# Substitutions in a nanobody against bacterial dihydrofolate reductase

Target, bacterial dihydrofolate reductase: MKAIVCADINWGIGKGTGMLFHIPADLKFFKEKTMGSTVIMGRTTFLSLPGQKALPGRKNIVLTRDENWSVENVTVCHGIDGLADIIENGENVFLMGGEAVYNELIDSCDEAYVTRVNADGKAEKFFPDLDRRAGWKLVERSAAQESNGYVFTFDRYVKK

Starting nanobody, numbered sequentially along its chain: QVQLQESGGGLVQAGGSLRLSCAASGNIDNIFLMGWYRQAPGKEREFVAGITIVDDTFYADSVKGRFTISRDNAKNTVYLQMNSLKPEDTAVYYCAVHESSGYGSASGLLYWGQGTQVTVSS

Modelled complex:
């Protein structure tokens, strides 16, 4: 299983009342990485999708403790046990957040695609700091890029 | 600020087609999603269709297979092709634009057009 995330200099991923960053190049990267794959997200992240509809062209899995929650074209899982077959068979399985889901499942990932934005977004929600997490190592960093006034790199971490 | 201009509404017989257009202008650099909502008399405004800047498309179940959303990036314009129209599609259709950082962002500015009436007679 792979994580995919856009994080600021403090590993920030979101702020409750405003955008963190609008980066068209990262949005394109996200689609290119996840299209035709399986995506795993929390219920709150799913409810933020346009019209509360599944991401097209991807198998959508929502992790929630609510036993009565269901949505058409969405697989609902109520715990890590429901994900075991997906993870074991899971070529192209991406974890896309939010904060609670990243924190619960990061150690079940073997790779992380991290878009690192060279800015402080004043975030209220965070991705785990992989530079300080045991077993995680930065193995690739792109040249610095610019999109919509933001400077960033495409980083790849692996768990060893 | 984002300004939205809708066009293309009107009266059509059941089974007919209409094409809605919405042009965005002003400060458009942070737009993530463009699309339509609709509101029939006595009902809440409901999502119809949306398209993101990376061309992911989303549809309400009631219109899927009949309506097609598309965009012209060069003109900052989004289109809704409405085929096989039914009397229950009668509503005011509102263009909407959402600024956001991407998927998973619950926040961002939401802009609305003035609305255009679509009336489908039996």
């Amino acid at each position: 299983m792979k994580a995919i995330v856009c994080a600021d200099i403090n590993w920030g991923i979101g702020k409750g009342t405003g955008m963190l960053f609008h980066i068209p190049a990262d949005l394109k990267f996200f689609k290119e990485k996840t299209m035709g794959s399986t995506v795993i997200m929390g219920r709150t992240t799913f409810l933020s999708l346009p019209g509360q509809k599944a991401l097209p062209g991807r198998k959508n899995i929502v992790l929630t403790r609510d036993e009565n929650w269901s949505v058409e074209n969405v697989t609902v899982c109520h715990g890590i046990d429901g994900l075991a077959d997906i993870i074991e068979n899971g070529e192209n399985v991406f974890l896309m957040g939010g904060e609670a889901v990243y924190n619960e499942l990061i150690d079940s990932c073997d790779e992380a695609y991290v878009t690192r934005v060279n800015a402080d977004g004043k975030a209220e929600k965070f991705f785990p700091d992989l530079d300080r997490r045991a077993g995680w190592k930065l193995v690739e960093r792109s040249a610095a890029q610019e999109s919509n006034g933001y400077v960033f790199t495409f980083d790849r971490y692996v768990k060893k | 600020q984002v300004q939205l201009q809708e066009s293309g509404g009107g009266l059509v017989q059941a089974g007919g087609s209409l094409r809605l257009s919405c042009a965005a202008s002003g400060n458009i650099d942070n737009i993530f999603l463009m699309g339509w909502y609709r509101q029939a008399p006595g009902k809440e405004r409901e999502f119809v269709a949306g398209i993101t800047i990376v061309d992911d498309t989303f549809y309400a179940d009631s219109v899927k297979g009949r309506f097609t959303i598309s965009r012209d990036n060069a003109k900052n314009t989004v289109y809704l092709q409405m085929n096989s129209l039914k009397p229950e599609d009668t509503a005011v259709y509102y263009c909407a634009v959402h600024e956001s950082s991407g998927y998973g962002s619950a926040s961002g500015l939401l802009y609305w057009g003035q609305g255009t009436q679509v009336t489908v007679s039996s």

Nothing here is measured: all structures and effects on binding are a model's predictions.

## Step 1

Q: The reference, meaning the best design so far, is the starting binder. Its N30 lies against target M19 and H22 and hydrogen-bonds to N148, while its I53 touches target P24 and L27. What do the substitutions N30I and I53K do?

A: They are predicted to diminish binding sharply and are dropped. No reliable pose emerges. Losing a hydrogen bond or placing a charge on a nonpolar patch could be responsible.

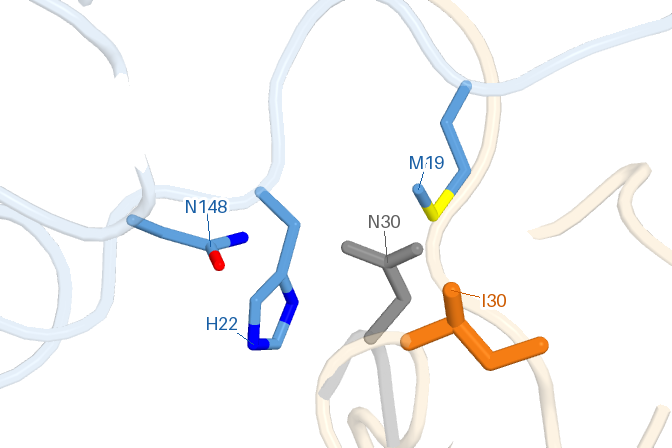
N30I overlaid on the reference pose near target M19, H22 and N148, with the old side chain gray, the new one orange and target residues blue. Each close-up shows one of several predicted models, with close polar atoms joined by dashes; only those that persist from model to model count as bonds in the text.

## Step 2

Q: In the binder's CDR3, E99 grazes target M19, and the S100 backbone hydrogen-bonds to target H22. How do E99D and S100D fare?

A: The pair is predicted to diminish binding greatly, so the reference stays. The binder's placement becomes uncertain, perhaps because adjacent aspartates reshape the loop.

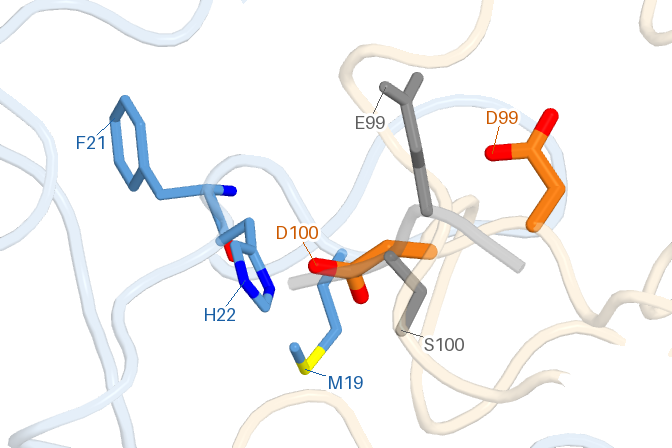
S100D and E99D with target M19, F21 and H22.

## Step 3

Q: Binder G102 brushes target L27, and the G104 backbone hydrogen-bonds to target S48. What follows from G102S and G104L?

A: These are predicted to diminish binding and are discarded. Binder L104 keeps the backbone bond and meets target M19, while binder S102 finds no stable partner. The contacts do not explain the decline.

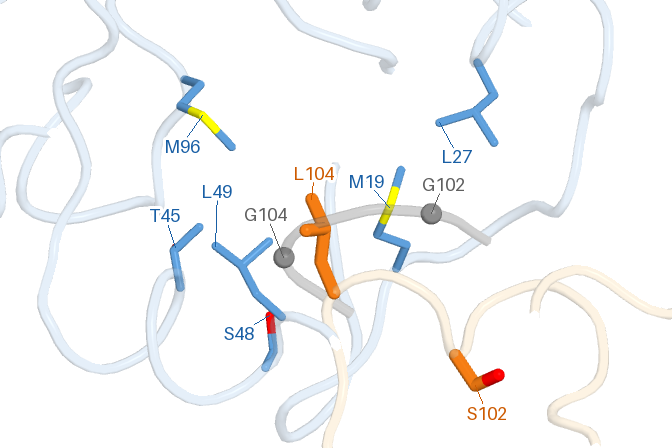
G104L and G102S with target M19, L27 and S48.

## Step 4

Q: The backbone of binder D29 hydrogen-bonds to target H22, and binder Y103 nestles among target F30, L49, P50 and L55. What about D29S with Y103F?

A: Predicted binding diminishes steeply, and neither is kept. No dependable pose is found. The tyrosine hydroxyl or the aspartate's charge may matter, but the pair cannot separate them.

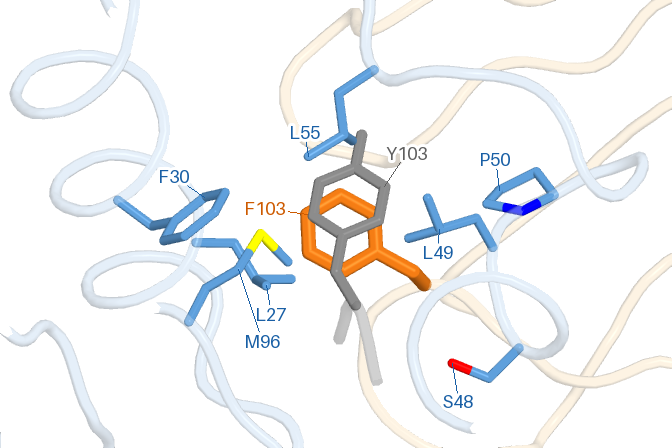
Y103F with target F30, L49, P50 and L55.

## Step 5

Q: Binder L33 rests on target P50. In CDR2, V54 contacts target L27, K28 and K31, with a backbone hydrogen bond to the last. What do L33I and V54F do?

A: They are predicted to diminish binding severely, leaving the reference unchanged. The modelled complex is unreliable; possibly a phenyl ring is too large for valine's place against the target helix.

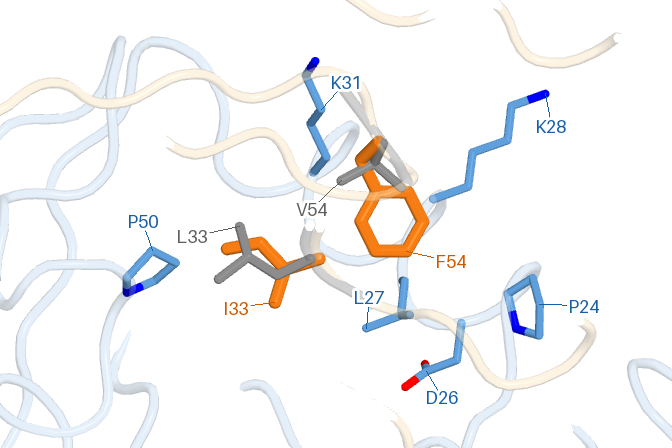
V54F and L33I overlaid on the reference pose near target L27, K28, K31 and P50.

## Step 6

Q: Binder I53 touches target P24 and L27, and binder Y103 occupies the hydrophobic pocket around target F30. How do I53L and Y103V compare?

A: Both are set aside, as together they are predicted to diminish binding greatly. Without a trustworthy pose, one guess is that valine is too short to fill the pocket.

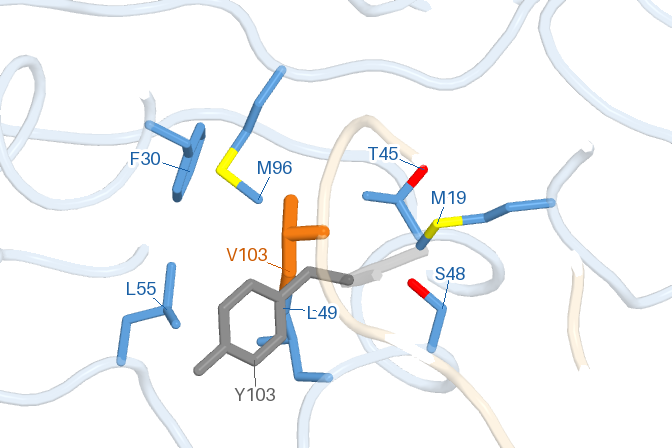
Y103V with target F30, L49 and L55.

## Step 7

Q: In the binder's CDR2, F58 lies across target P50, K53, L55 and P56, while I53 meets target P24 and L27. What happens with I53L and F58D?

A: This step is predicted to diminish binding sharply and is abandoned. No clear binding mode remains. Aspartate is probably a poor replacement for a ring covering prolines and leucine, even with a lysine nearby.

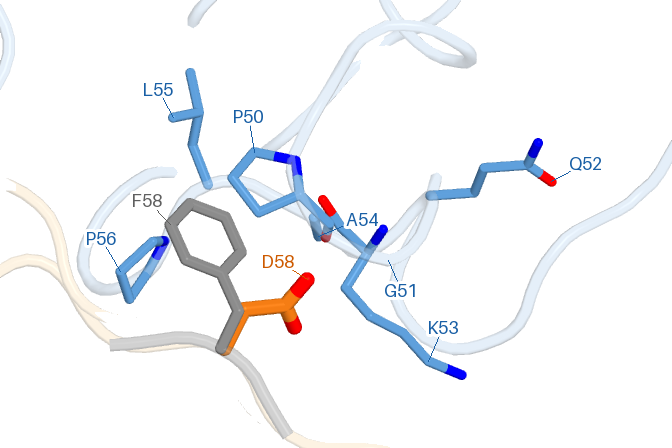
F58D overlaid on the reference pose near target P50, K53, L55 and P56.

## Step 8

Q: Binder F32 leans on target L27, and binder Y103 on target F30, L49, P50 and L55. What comes of F32T and Y103L?

A: Binding is predicted to diminish greatly, so the reference holds. The model cannot place the variant reliably. Removing both rings plausibly leaves nonpolar target surface poorly covered.

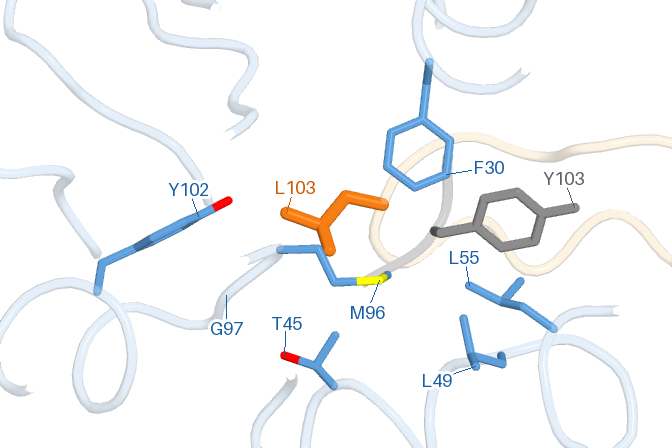
Y103L with target F30, L49 and L55.

## Step 9

Q: Binder D56 forms salt bridges with target K31 and R58, and binder F58 covers the patch around target P56. What do D56K and F58V do?

A: They are predicted to diminish binding drastically and are dropped. The pose is unresolved, but lysine would likely repel the target's positive pair, and valine would cover less surface.

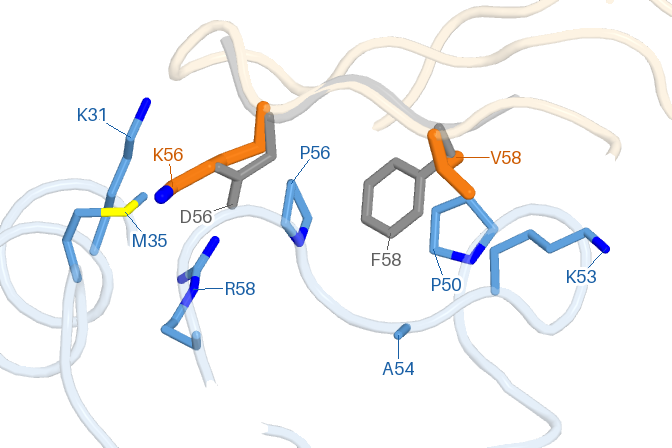
D56K and F58V overlaid on the reference pose near target K31, P50, P56 and R58.

## Step 10

Q: Binder E99 lightly touches target M19, and binder S100 bonds through its backbone to target H22. How do E99V and S100D fare?

A: Predicted binding diminishes sharply, and the reference remains. No convincing pose appears. S100D is shared with step 2, which casts suspicion on that charge, although it is never tested alone.

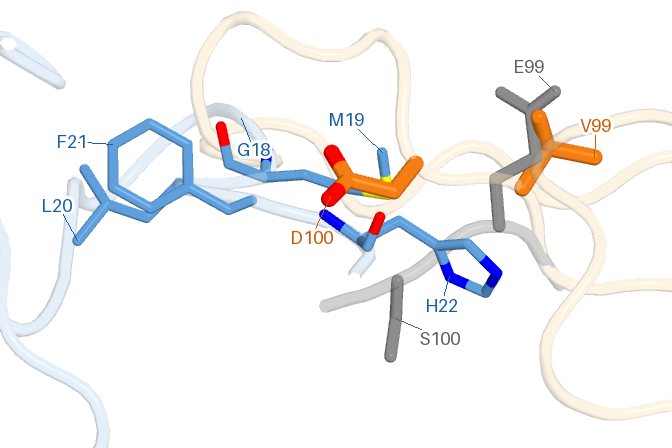
S100D and E99V overlaid on the reference pose near target M19, F21 and H22.

## Step 11

Q: Binder I53 sits on target P24 and L27, and binder Y103 reaches target F30 and its nonpolar neighbours. What about I53F with Y103S?

A: The combination is predicted to diminish binding severely and is discarded. Its placement is uncertain. Serine may leave the pocket empty, or phenylalanine may crowd the helix.

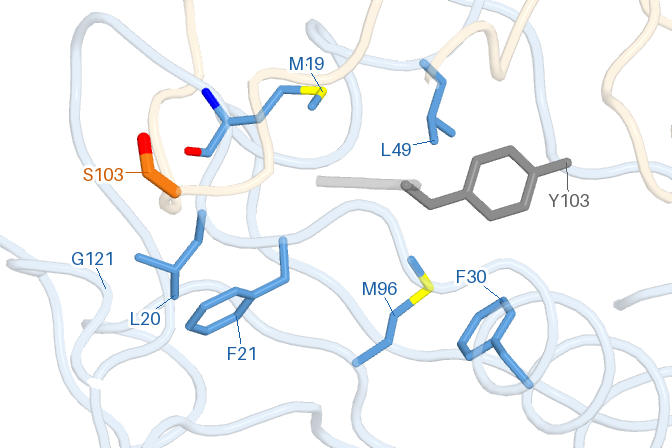
Y103S overlaid on the reference pose near target F30, L49 and M96.

## Step 12

Q: Binder D56 pairs with target K31 and R58, while binder Y59 only skims target K53. What follows from D56T and Y59F?

A: They are predicted to diminish binding greatly, and neither carries forward. No pose is credible. As in step 9, losing the salt bridges is a plausible cause, though not an isolated one.

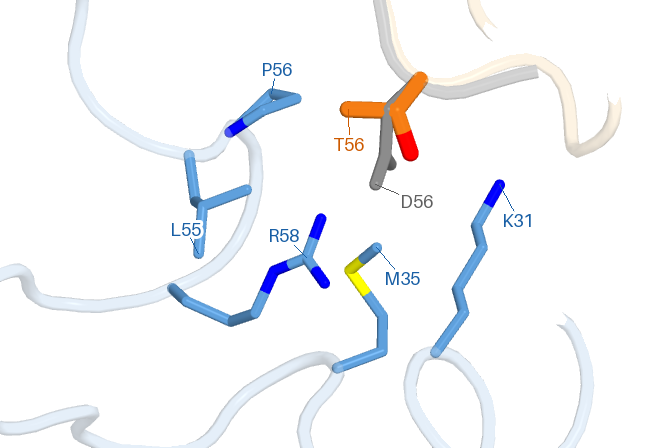
D56T overlaid on the reference pose near target K31, P56 and R58.

## Step 13

Q: Binder L33 contacts target P50, and the backbone of binder G104 hydrogen-bonds to target S48. What do L33A and G104N do?

A: The pair is predicted to boost binding, and this variant becomes the reference. Binder N104 hydrogen-bonds to the backbone of target M96. Binder A33 only grazes target P50, but binder F32 now reaches that proline, and the binder's I31 backbone bonds to target H22. Binder Y103 loses target L49. The amide may satisfy a polar site while alanine lets CDR1 settle; neither can be credited alone.

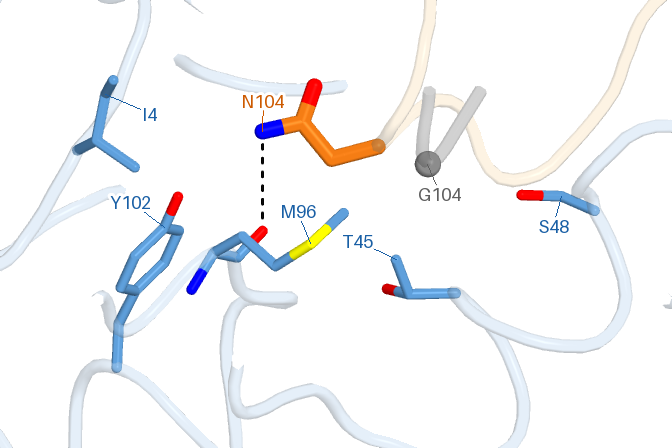
G104N with target I4, S48, M96 and Y102.

## Step 14

Q: Binder N30 touches target M19 and H22, and binder N104 bonds to the target M96 backbone. How do N30S and N104P compare?

A: They are predicted to diminish binding, so the step 13 design stays. Binder S30 just brushes target H22. Binder P104 contacts target M19, T45 and M96 but cannot donate a hydrogen bond. As with leucine in step 3, nonpolar contact here may be worth less than a polar bond.

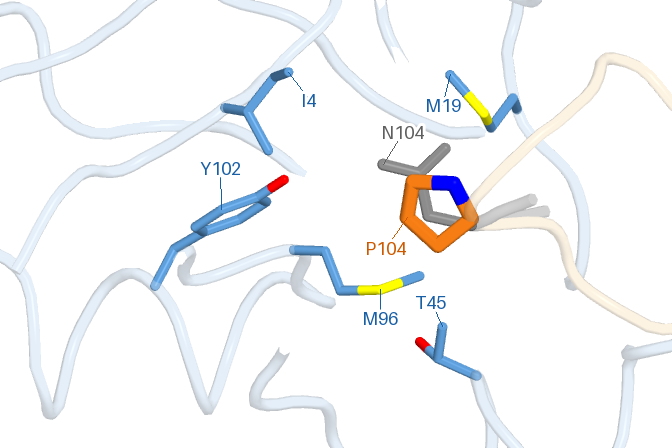
N104P with target M19, T45 and M96.

## Step 15

Q: Binder F32 spans target L27 and P50, while binder T57 has marginal contact with target P56. What comes of F32I and T57M?

A: Binding is predicted to diminish, and both are dropped. Binder M57 remains marginal, and binder I32 shifts to target H22, which loses its contacts with binder N30 and S100. The ring may be needed to bridge the two nonpolar patches.

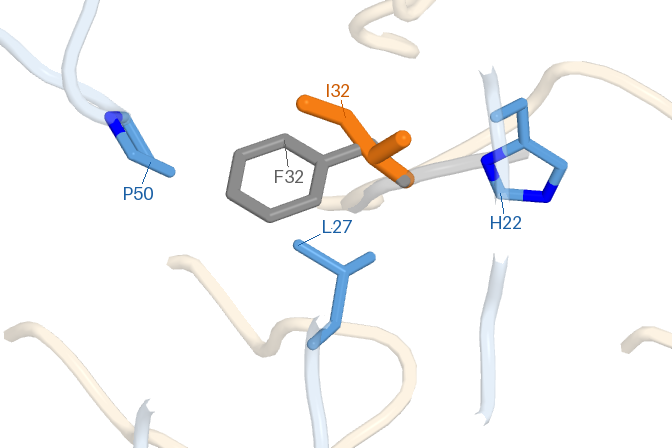
F32I with target H22, L27 and P50.

## Step 16

Q: Binder N30 meets target M19 and H22, and binder Y103 now lies against target L27, F30 and L55. What happens with N30S and Y103F?

A: This pair is predicted to diminish binding, leaving the reference in place. Binder F103 merely skims target S48 and L49, and binder S30 grazes target H22. Binder S100 and S101 lose hydrogen bonds to target L20, F21 and H22. The hydroxyl may help position CDR3, consistent with step 4.

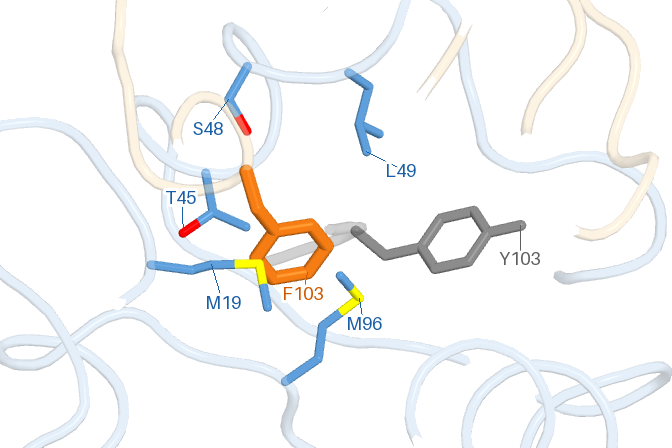
Y103F near target M19, S48 and L49, with the old binder overlaid on the new pose.

## Step 17

Q: Binder N30 rests against target M19 and H22, and binder H98 hardly reaches target S48. What do N30S and H98L do?

A: They are predicted to boost binding and both enter the reference. Binder L98 and A33 press on target P50, and binder S30 keeps target M19. Binder N104 gains contact with target F30 and a hydrogen bond to the target I4 backbone, though binder S105 and S107 lose hydrogen bonds. Leucine plausibly suits the nonpolar proline and seats CDR3 deeper. N30S also appears in two losing pairs, so its own effect is unclear.

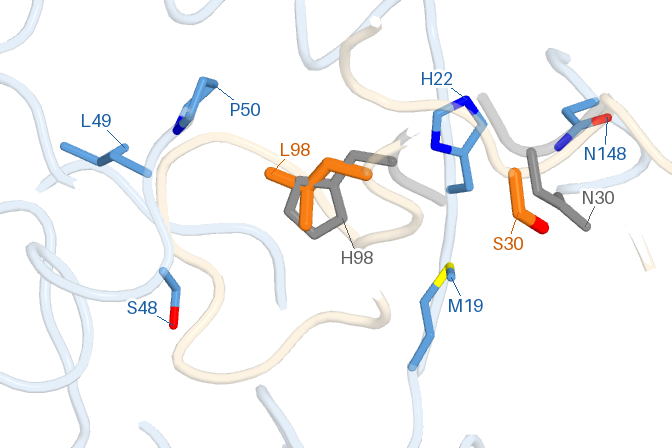
N30S and H98L with target M19, H22, S48 and P50.

## What this target wants

The best design comes from step 17. Together, its N30S, L33A, H98L and G104N are predicted to boost binding greatly over the start, with a confidently modelled interface.

Final nanobody: QVQLQESGGGLVQAGGSLRLSCAASGNIDSIFAMGWYRQAPGKEREFVAGITIVDDTFYADSVKGRFTISRDNAKNTVYLQMNSLKPEDTAVYYCAVLESSGYNSASGLLYWGQGTQVTVSS

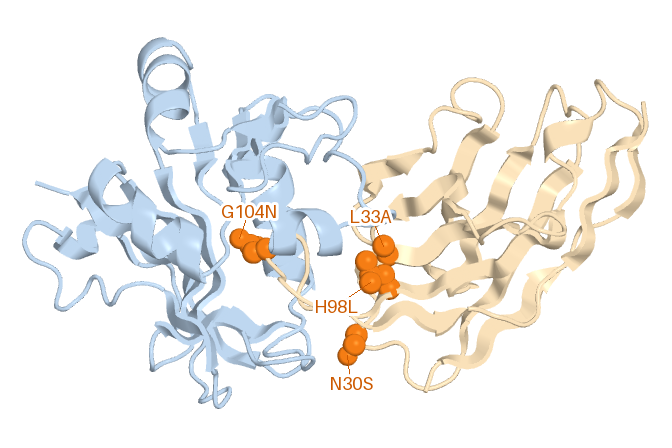
The final complex, with the target pale blue, the binder pale orange and side chains that differ from the start as orange spheres.

The predictions favor nonpolar cover around target P50, supplied by binder F32, A33, F47, F58 and L98, and modest aliphatic side chains at binder 53 and 54 against the helix bearing target L27. They favor tyrosine at binder 103 among target L27, F30 and L55, and aspartate at binder 56 facing target K31 and R58.

Hydrogen bonds complete the modelled fit. Asparagine at binder 104 reaches target Y102 and the backbones of target I4 and M96, while the binder backbone at 29, 31 and 100 holds target H22.

Because substitutions come in pairs, advice on single positions is inferred. The predictions argue against replacing binder Y103, removing the rings at binder 32 or 58, or losing the acid at 56. They also disfavor a bulky ring at binder 54, aspartate at 100, and leucine or proline at 104.